Minibinder design against an ArnR1-like winged helix-turn-helix domain

A glutamine on one of the target's helices lies at the heart of this site, approached by side chains from several strands of the binder. The target is an ArnR1-like winged helix-turn-helix domain-containing protein from Nitrososphaerota, and the binder is a 92-residue minibinder. Every structure and outcome here is a computed view of the interface, with no laboratory measurement behind it.

Target sequence: MSEESIGDKFLRKLYEKTVKNGIESIDRDEIGNEIGMINMQMDNLIDELTSDGYIKKKGRTKIYLTDNGRKRAEF

Starting binder: GKYKVKKIDENDYKEIMKQIKDKKLVDLSKVKYKFANKVETEKGTFYIGIMMWKKPGGTLDSKDFVFEKDKNGKLKLIATYDGNVPLKDLMQ

Here is the predicted structure of the unmutated complex.
């Protein structure tokens, strides 16, 4: 059933929009608009994924996968 | 779809949290982030209670609880989502 967390769903979407497209980073709003997530919820999620070591912030609004985040998103 | 996120009234927030607790809709002992948003859409005003927790050995997860006020102004739970409620669902 629904075993995948929103964190893992977010990482998978980020992988699709960056690694699969040959792009290093993307604006977080591109993912948020696609999945329809409220900004406060997305802020908490991004902070946790950053603390987990799976993503990093670049500038004001861009994010990218770390090596560990890429490995987790591939699974 | 068009929507606005508005500041939720403190009494509405307390009622949402009370209903989530009383109906035992989530294990509150594991919740790391809890909050609520008032969302005004073309289809109506919705109140979303959001509970987020870190899965053991995993990443953050969420359960969203969508409320609507009835004609007497009482908050009624109308939907529960594993993960986030997609905002487009509120505008249908």
């Amino acid at each position: 059933m629904s075993e995948e967390s929103i964190g893992d769903k977010f990482l998978r979407k980020l992988y699709e929009k960056t690694v699969k497209n040959g792009i290093e980073s993307i604006d977080r709003d591109e993912i948020g608009n696609e999945i329809g997530m409220i900004n406060m919820q997305m802020d908490n999620l991004i902070d946790e994924l950053t603390s987990d070591g799976y993503i990093k912030k670049k500038g004001r609004t861009k994010i990218y996968l770390t090596d560990n985040g890429r490995k987790r998103a591939e699974f | 779809g068009k929507y606005k996120v508005k500041k939720i009234d403190e009494n509405d927030y307390k009622e949402i949290m009370k209903q989530i607790k009383d109906k035992k809709l989530v294990d509150l002992s594991k919740v790391k982030y809890k909050f609520a948003n008032k969302v005004e859409t073309e289809k109506g005003t919705f109140y979303i209670g959001i509970m987020m927790w870190k899965k053991p050995g995993g990443t953050l997860d969420s359960k969203d609880f969508v409320f609507e006020k009835d004609k007497n102004g009482k908050l009624k739970l109308i939907a529960t989502y594993d993960g986030n409620v997609p905002l487009k669902d509120l505008m249908q």

That glutamine is the target's Gln41. At the start, the binder's Phe35, Ile50 and Met52 rest against it, while Ser62 and Asp64 hydrogen-bond to it. The binder's fourth strand runs along the target's N-terminal residues, and its Lys32 and Tyr33 meet the target's Glu48. Each variant is made from the current lead, initially this design, and compared with it.

The F35M, T59L, F67Y variant is predicted to bind the target more avidly than the starting design. On the fourth strand, Leu59 gives up the threonine's hydrogen bonds to target Ser5 and Asp8 and lies against Gly7, Asp8, Tyr54 and Arg72, a patch that may suit a larger nonpolar group. Binder Met35 keeps the phenylalanine's contacts with target Met40 and Gln41, and Tyr67 stays off the interface. The credit cannot be divided, and all three changes carry forward into the current lead.

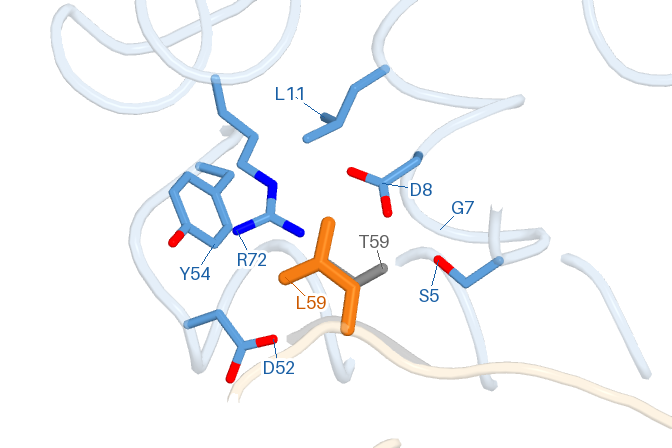
T59L beside target Ser5, Gly7, Asp8, Tyr54 and Arg72, with the old side chain gray, the new one orange and target residues blue. In every panel, a dashed line is a polar contact in that particular model; the description keeps to bonds found in a majority of the models.

Against the target, V39W with D64N makes for a far worse predicted binder. On the second strand, Trp39 reaches target Ile38, which valine only grazes, but Asn64 loses the aspartate's hydrogen bond to target Gln41. The binder's Leu87 also loses its backbone bond to target Gly36. Added bulk apparently does not repay these polar losses.

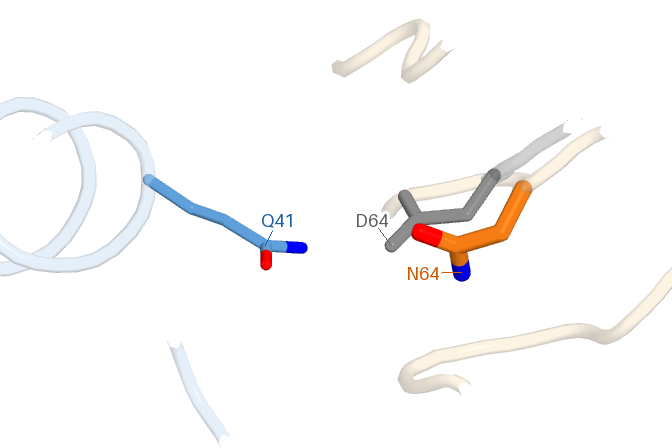
D64N beside target Gln41.

For L59V, D61K and V85I, binding is expected to fall sharply. No reliable complex emerges, so the new contacts are unknown. Valine shortens the binder's reach toward target Tyr54 and Arg72, and lysine reverses the charge where Asp61 bonds to the backbone of target Ile6. Either could unsettle the fourth strand, while loop position 85 has little contact to lose.

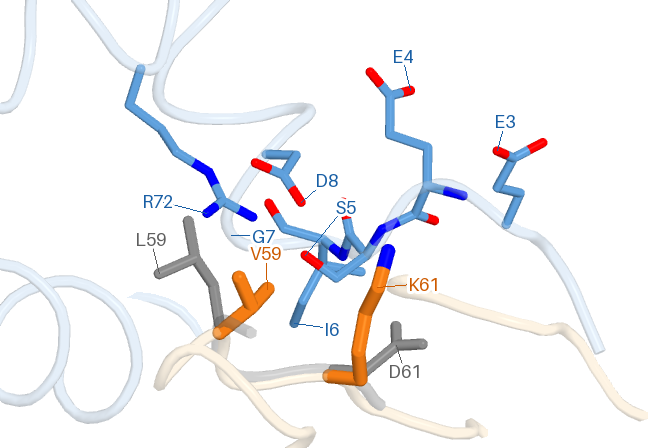
L59V and D61K laid onto the earlier design's pose, near target Ser5, Ile6, Gly7 and Arg72.

Consider K54Y, D82N and V85E. Relative to the current lead, predicted affinity is greatly lowered. The binder's Lys54, on the third strand, forms salt bridges with target Glu48 and Asp52; tyrosine still hydrogen-bonds to both but offers no charge. Binder Asn82 stays marginal and Glu85 pairs with target Lys9, while bonds to target Gln41, Ile35 and Gly36 disappear. The acidic pair plausibly prefers a cation.

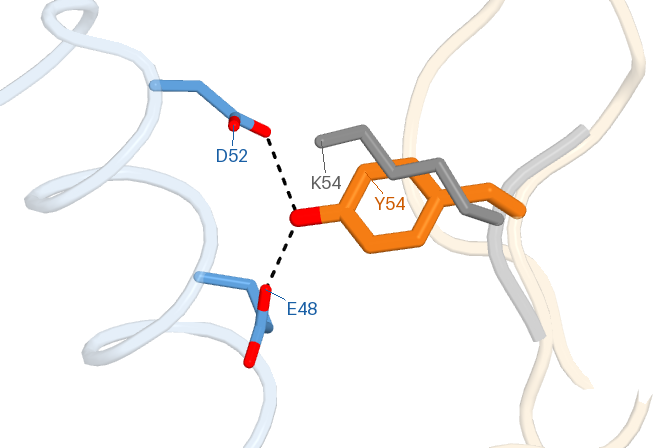
K54Y beside target Glu48 and Asp52.

If K32L and M52Y go ahead, the current lead is expected to remain much the better binder. The variant cannot be placed with confidence. Leucine cannot reproduce the salt bridge from binder Lys32 to target Glu48, and a rigid tyrosine may fit poorly where flexible Met52 lies against target Gln41.

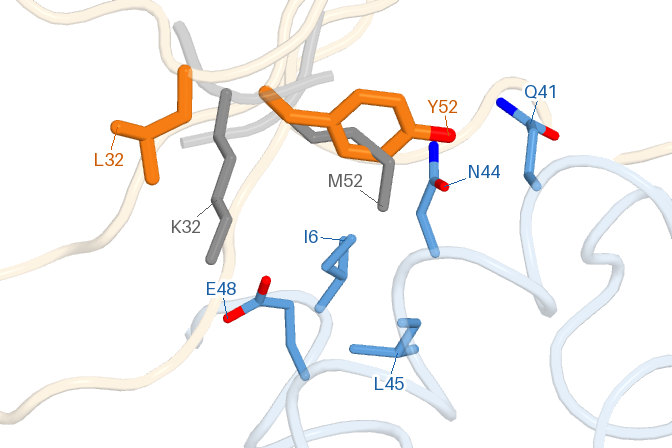
M52Y and K32L near target Gln41, Asn44, Leu45 and Glu48.

The M35L, L60R, D82N variant, modelled with the target, is seemingly a far weaker binder. Its position is unresolved, so any explanation rests on the current lead. There, binder Leu60 pairs its backbone with target Gly7 and nestles against Leu45 and Glu48. Burying a charge beside Leu45 could be costly, though the changes at binder positions 35 and 82 may contribute.

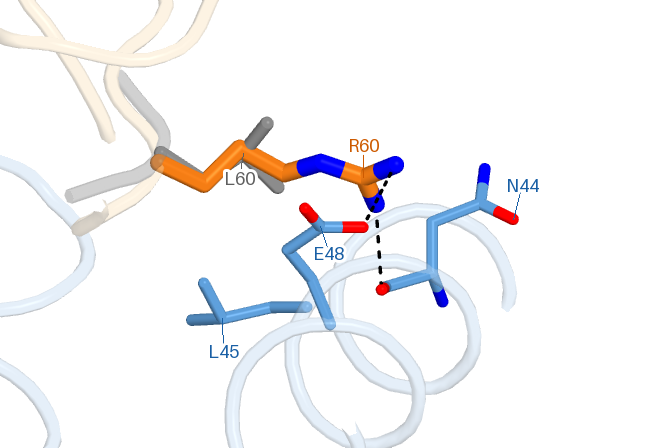
L60R near target Asn44, Leu45 and Glu48.

The L59E, D61L, L87A variant is predicted to bind far less avidly than the current lead. Again, no dependable arrangement appears. Glu59 would bring an acid close to target Asp8, Leu61 cannot make a side-chain hydrogen bond to target Ile6, and Ala87, in the binder's second helix, offers little to cover target Ile38.

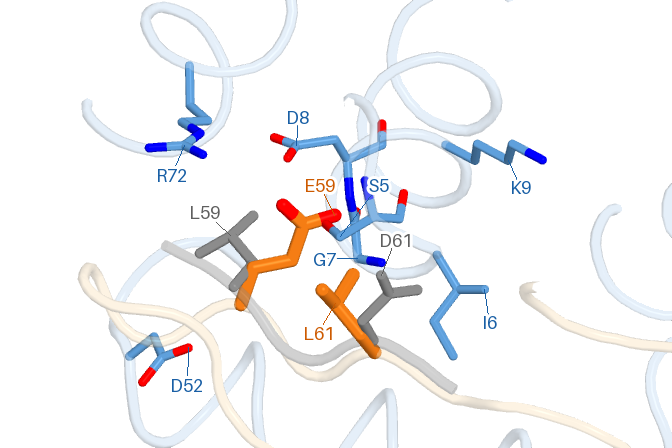
L59E and D61L laid onto the earlier design's pose, near target Ser5, Ile6, Asp8 and Arg72.

Against the target, K55R with P86D makes for a better predicted binder. On the third strand, Arg55 bonds to the backbone of target Ser2, where lysine bonds to that of Glu3, and still touches Ser5. Loop residue Asp86, like proline, only skims the target. Yet new hydrogen bonds join binder Asp82 to target Met1, Asn84 to Lys9, and Lys88 to Asn33, suggesting that the neighbouring segment settles more favorably. Both changes join the current lead.

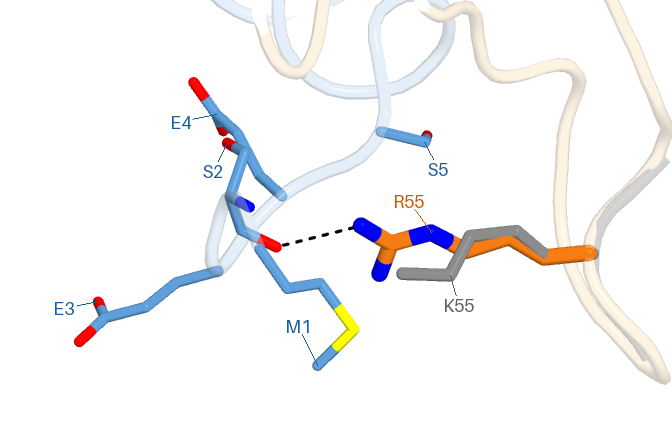
K55R beside target Ser2, Glu3 and Ser5.

For D64N, L87F and K88I, the model expects binding to fall steeply. Asn64 again fails to hold target Gln41. Binder Phe87 loses the backbone bond to target Gly36 and merely brushes Ile38, while Ile88 drops the lysine's bonds to the backbone of target Asn33 and Glu34. The ring may be too bulky to sit against this loop.

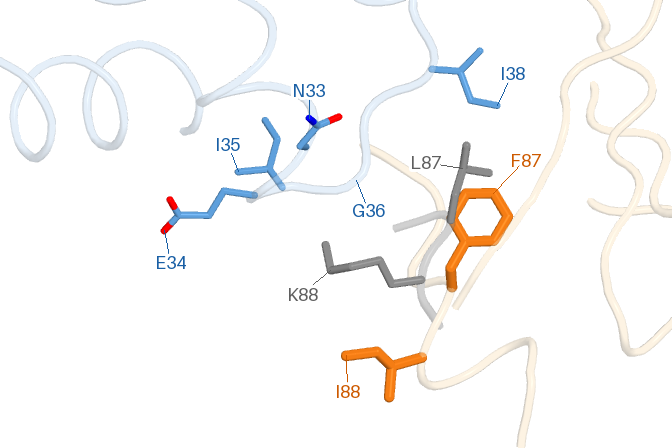
L87F and K88I near target Asn33, Glu34, Gly36 and Ile38.

Consider V39H, M52Q and D82F. The computed affinity is far below the current lead's. Binder Gln52 trades the methionine's close fit against target Gln41 and Asn44 for a hydrogen bond to Asn44. Phe82 touches target Met1 without bonding to its backbone, and His39 remains peripheral. Binder Ser62 also lets go of target Gln41, so a loosened centre is a possible cause.

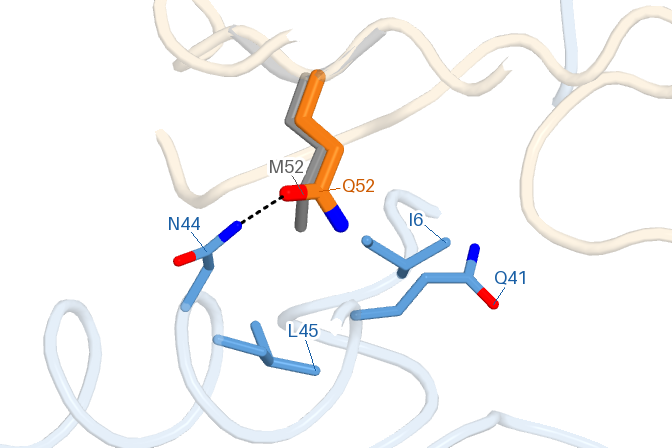
M52Q beside target Ile6, Gln41 and Asn44.

If N37L, L87M and K88A go ahead, the current lead is predicted to be roughly matched as a binder. On the second strand, Leu37 keeps target Ile38 and adds Met40. Binder Met87 preserves both the Gly36 backbone bond and the Ile38 contact, while Ala88 leaves the target. The lysine's bonds are either dispensable or offset by the new nonpolar contact. The current lead stays.

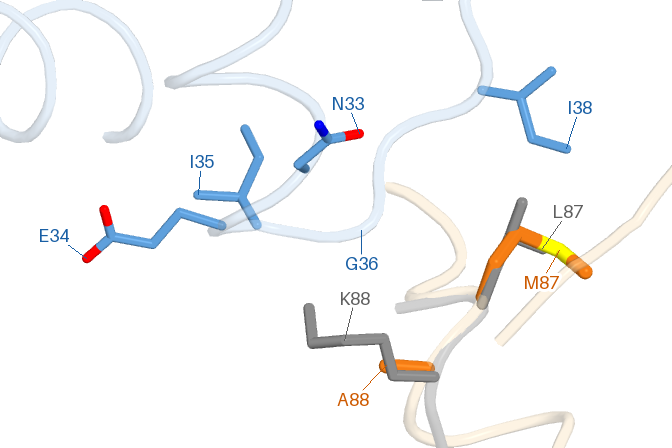
L87M and K88A near target Asn33, Glu34, Gly36 and Ile38.

Modelled in complex with the target, the K32H, M52T, D82Y variant is seemingly a much weaker binder. No trustworthy binding mode is found. A mostly neutral histidine is a poor partner for target Glu48, threonine has less reach toward target Gln41 and Asn44, and tyrosine replaces the small acid bonded to target Met1. Any of these could be responsible.

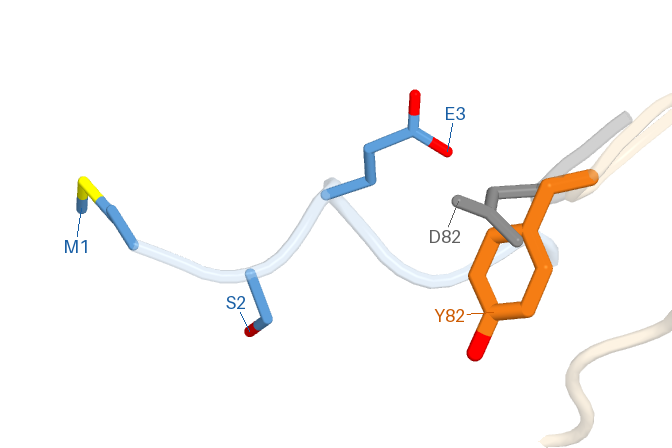
D82Y near target Met1, Ser2 and Glu3.

The D82L, D86F, L87H variant is expected to bind much less avidly than the current lead. Binder Phe86 gains target Ile38, but Leu82 loses Met1 and Ser2, and His87 loses Gly36 and Ile38. The bonds from binder Arg55 to target Ser2 and from Asn84 to Lys9 also vanish. A new aromatic contact seems a poor exchange for this network.

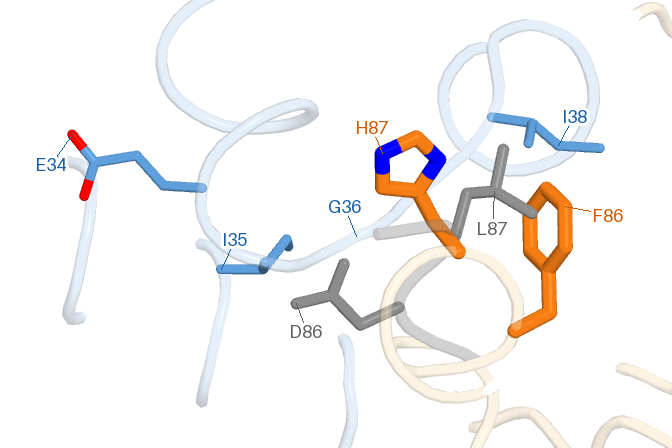
L87H and D86F near target Ile35, Gly36 and Ile38.

Against the target, N37I, M52Y and L59T make for a far worse binder in the prediction. Binder Ile37 adds target Met40, much as leucine does in the tolerated variant, which casts suspicion on the other changes. Thr59 hydrogen-bonds to target Ser5 and Asp8 but misses Arg72. Tyr52 bonds to the backbone of target Gln41, yet neither it nor binder Met35 now sits snugly against that residue.

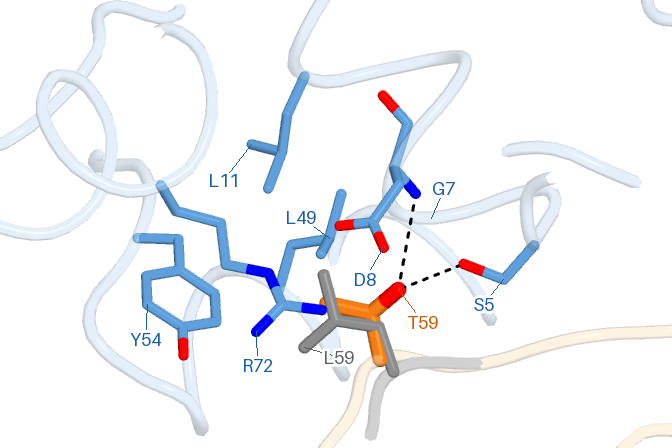
L59T beside target Ser5, Asp8, Tyr54 and Arg72.

For Y33L, D61Y and D82S, binding is expected to drop greatly. On the second strand, Leu33 keeps target Asn44 but loses the tyrosine's hydrogen bond and contact with Glu48. Binder Tyr61 spreads over target Glu3, Glu4 and Ser5 at the expense of the Ile6 backbone bond, and Ser82 no longer holds Met1. Each change removes a hydrogen bond, which may account for the decline.

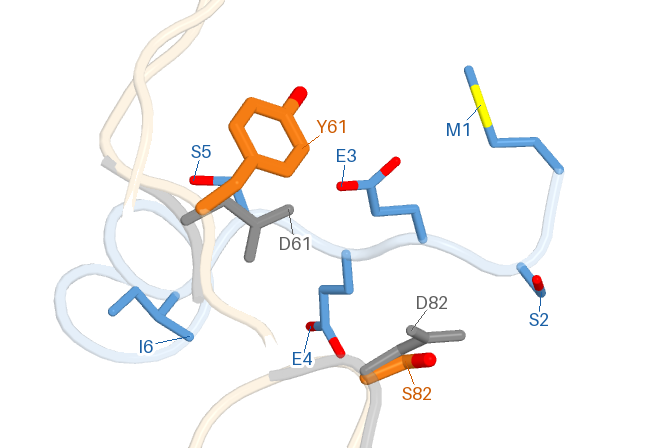
D61Y and D82S near target Met1, Glu3, Ser5 and Ile6.

Consider L60A with D64R. Predicted affinity is lowered by a wide margin. Binder Ala60 pairs its backbone with target Ile6 as well as Gly7, but no longer reaches Leu45 or Glu48. Arg64 still hydrogen-bonds to target Gln41, though binder Lys54 loses its salt bridge to Glu48. Backbone pairing apparently cannot replace the leucine's bulk, although the charge reversal may also matter.

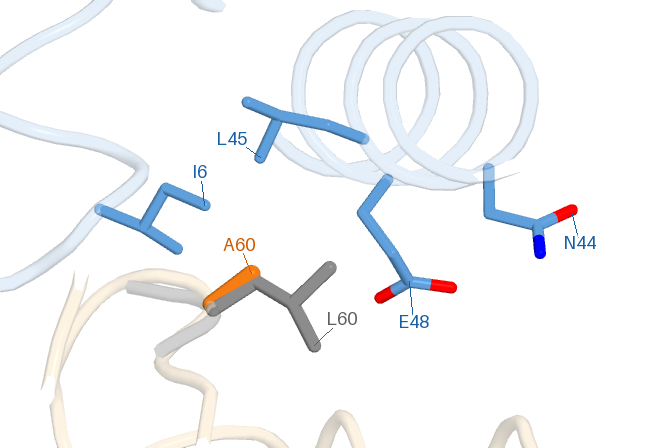
L60A beside target Ile6, Leu45 and Glu48.

If I50V, R55E and D86K go ahead, the current lead is expected to stay far ahead as a binder. Val50 retains target Gln41 and Lys86 remains marginal, but Glu55 loses target Ser2 and Ser5. Repulsion from the target's Glu3 and Glu4 is a reasonable explanation, and binder Asp82 also loses its bond to target Met1.

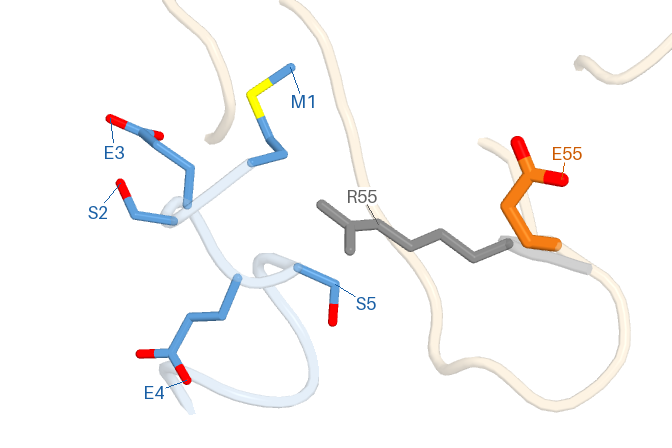
R55E near target Ser2, Glu3, Glu4 and Ser5.

The M35S, L59T, L60A variant, modelled with the target, is seemingly far weaker as a binder. All three side chains shrink. Binder Ser35 abandons target Met40 and Gln41, and Ala60 loses Leu45. Thr59 recovers its original hydrogen bonds to target Ser5 and Asp8, but these seem unable to offset the missing nonpolar surface.

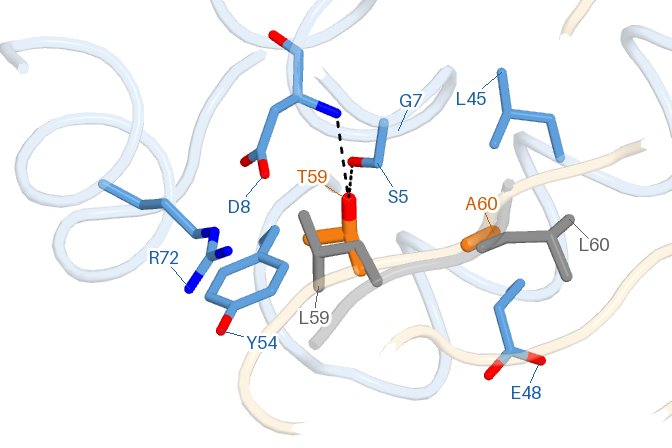
L59T and L60A near target Ser5, Gly7, Leu45 and Tyr54.

The D86E, K88V variant is predicted to bind less avidly than the current lead. Binder Glu86 forms a salt bridge with target Lys9, while Val88 releases Asn33 and Glu34. Since Ala88 is tolerated in another combination, the more telling loss may be the backbone bond between binder Leu87 and target Gly36.

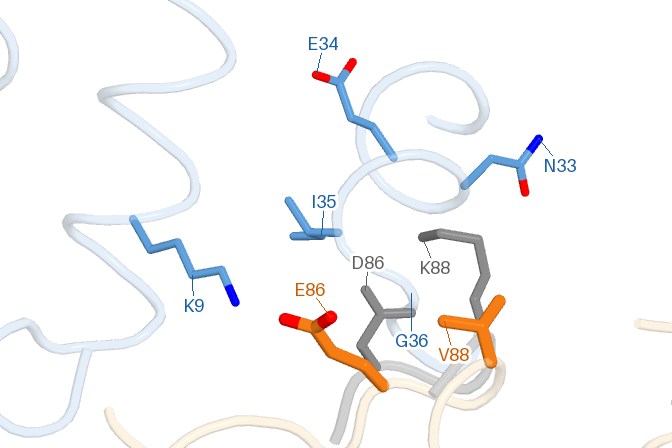
D86E and K88V near target Lys9, Asn33, Glu34 and Gly36.

The best design overall carries F35M, T59L, F67Y, K55R and P86D. It is predicted to bind far better than the starting design, with a confidently modelled interface.

Final binder: GKYKVKKIDENDYKEIMKQIKDKKLVDLSKVKYKMANKVETEKGTFYIGIMMWKRPGGLLDSKDFVYEKDKNGKLKLIATYDGNVDLKDLMQ

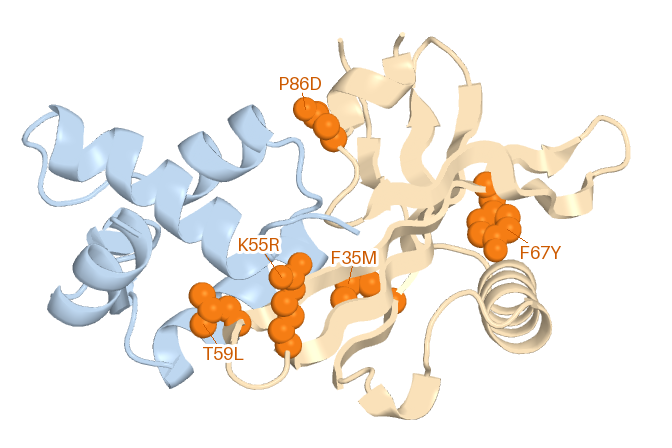
The final complex, with the target pale blue, the binder pale orange and side chains that differ from the start as orange spheres.

Because changes always arrive in groups, the preferences at single positions are inferences. Around target Gln41, the predictions favor methionines at binder positions 35 and 52, isoleucine at 50, and hydrogen bonding from Ser62 and Asp64. Along the target's N-terminal stretch, they favor leucines at 59 and 60, the latter pairing with Gly7 and covering Leu45, with aspartates at 61 and 82 and arginine at 55 engaging the backbone. Target Glu48 and Asp52 appear to want the binder's Lys32 and Lys54, supported by Tyr33. The target loop at Gly36 and Ile38 suits leucine or methionine at 87, while binder positions 37 and 88 show some latitude.

The predictions disfavor shrinking or charging the leucines at 59 and 60, replacing Met52 with a polar or aromatic residue, removing the positive charges facing Glu48, and placing an acid at 55 or a ring at 87. Every variant that replaces Asp61, Asp64 or Asp82 also fares badly. A new salt bridge to target Lys9 or an aromatic contact with Ile38 does not appear worth the loss of the backbone bond to Gly36.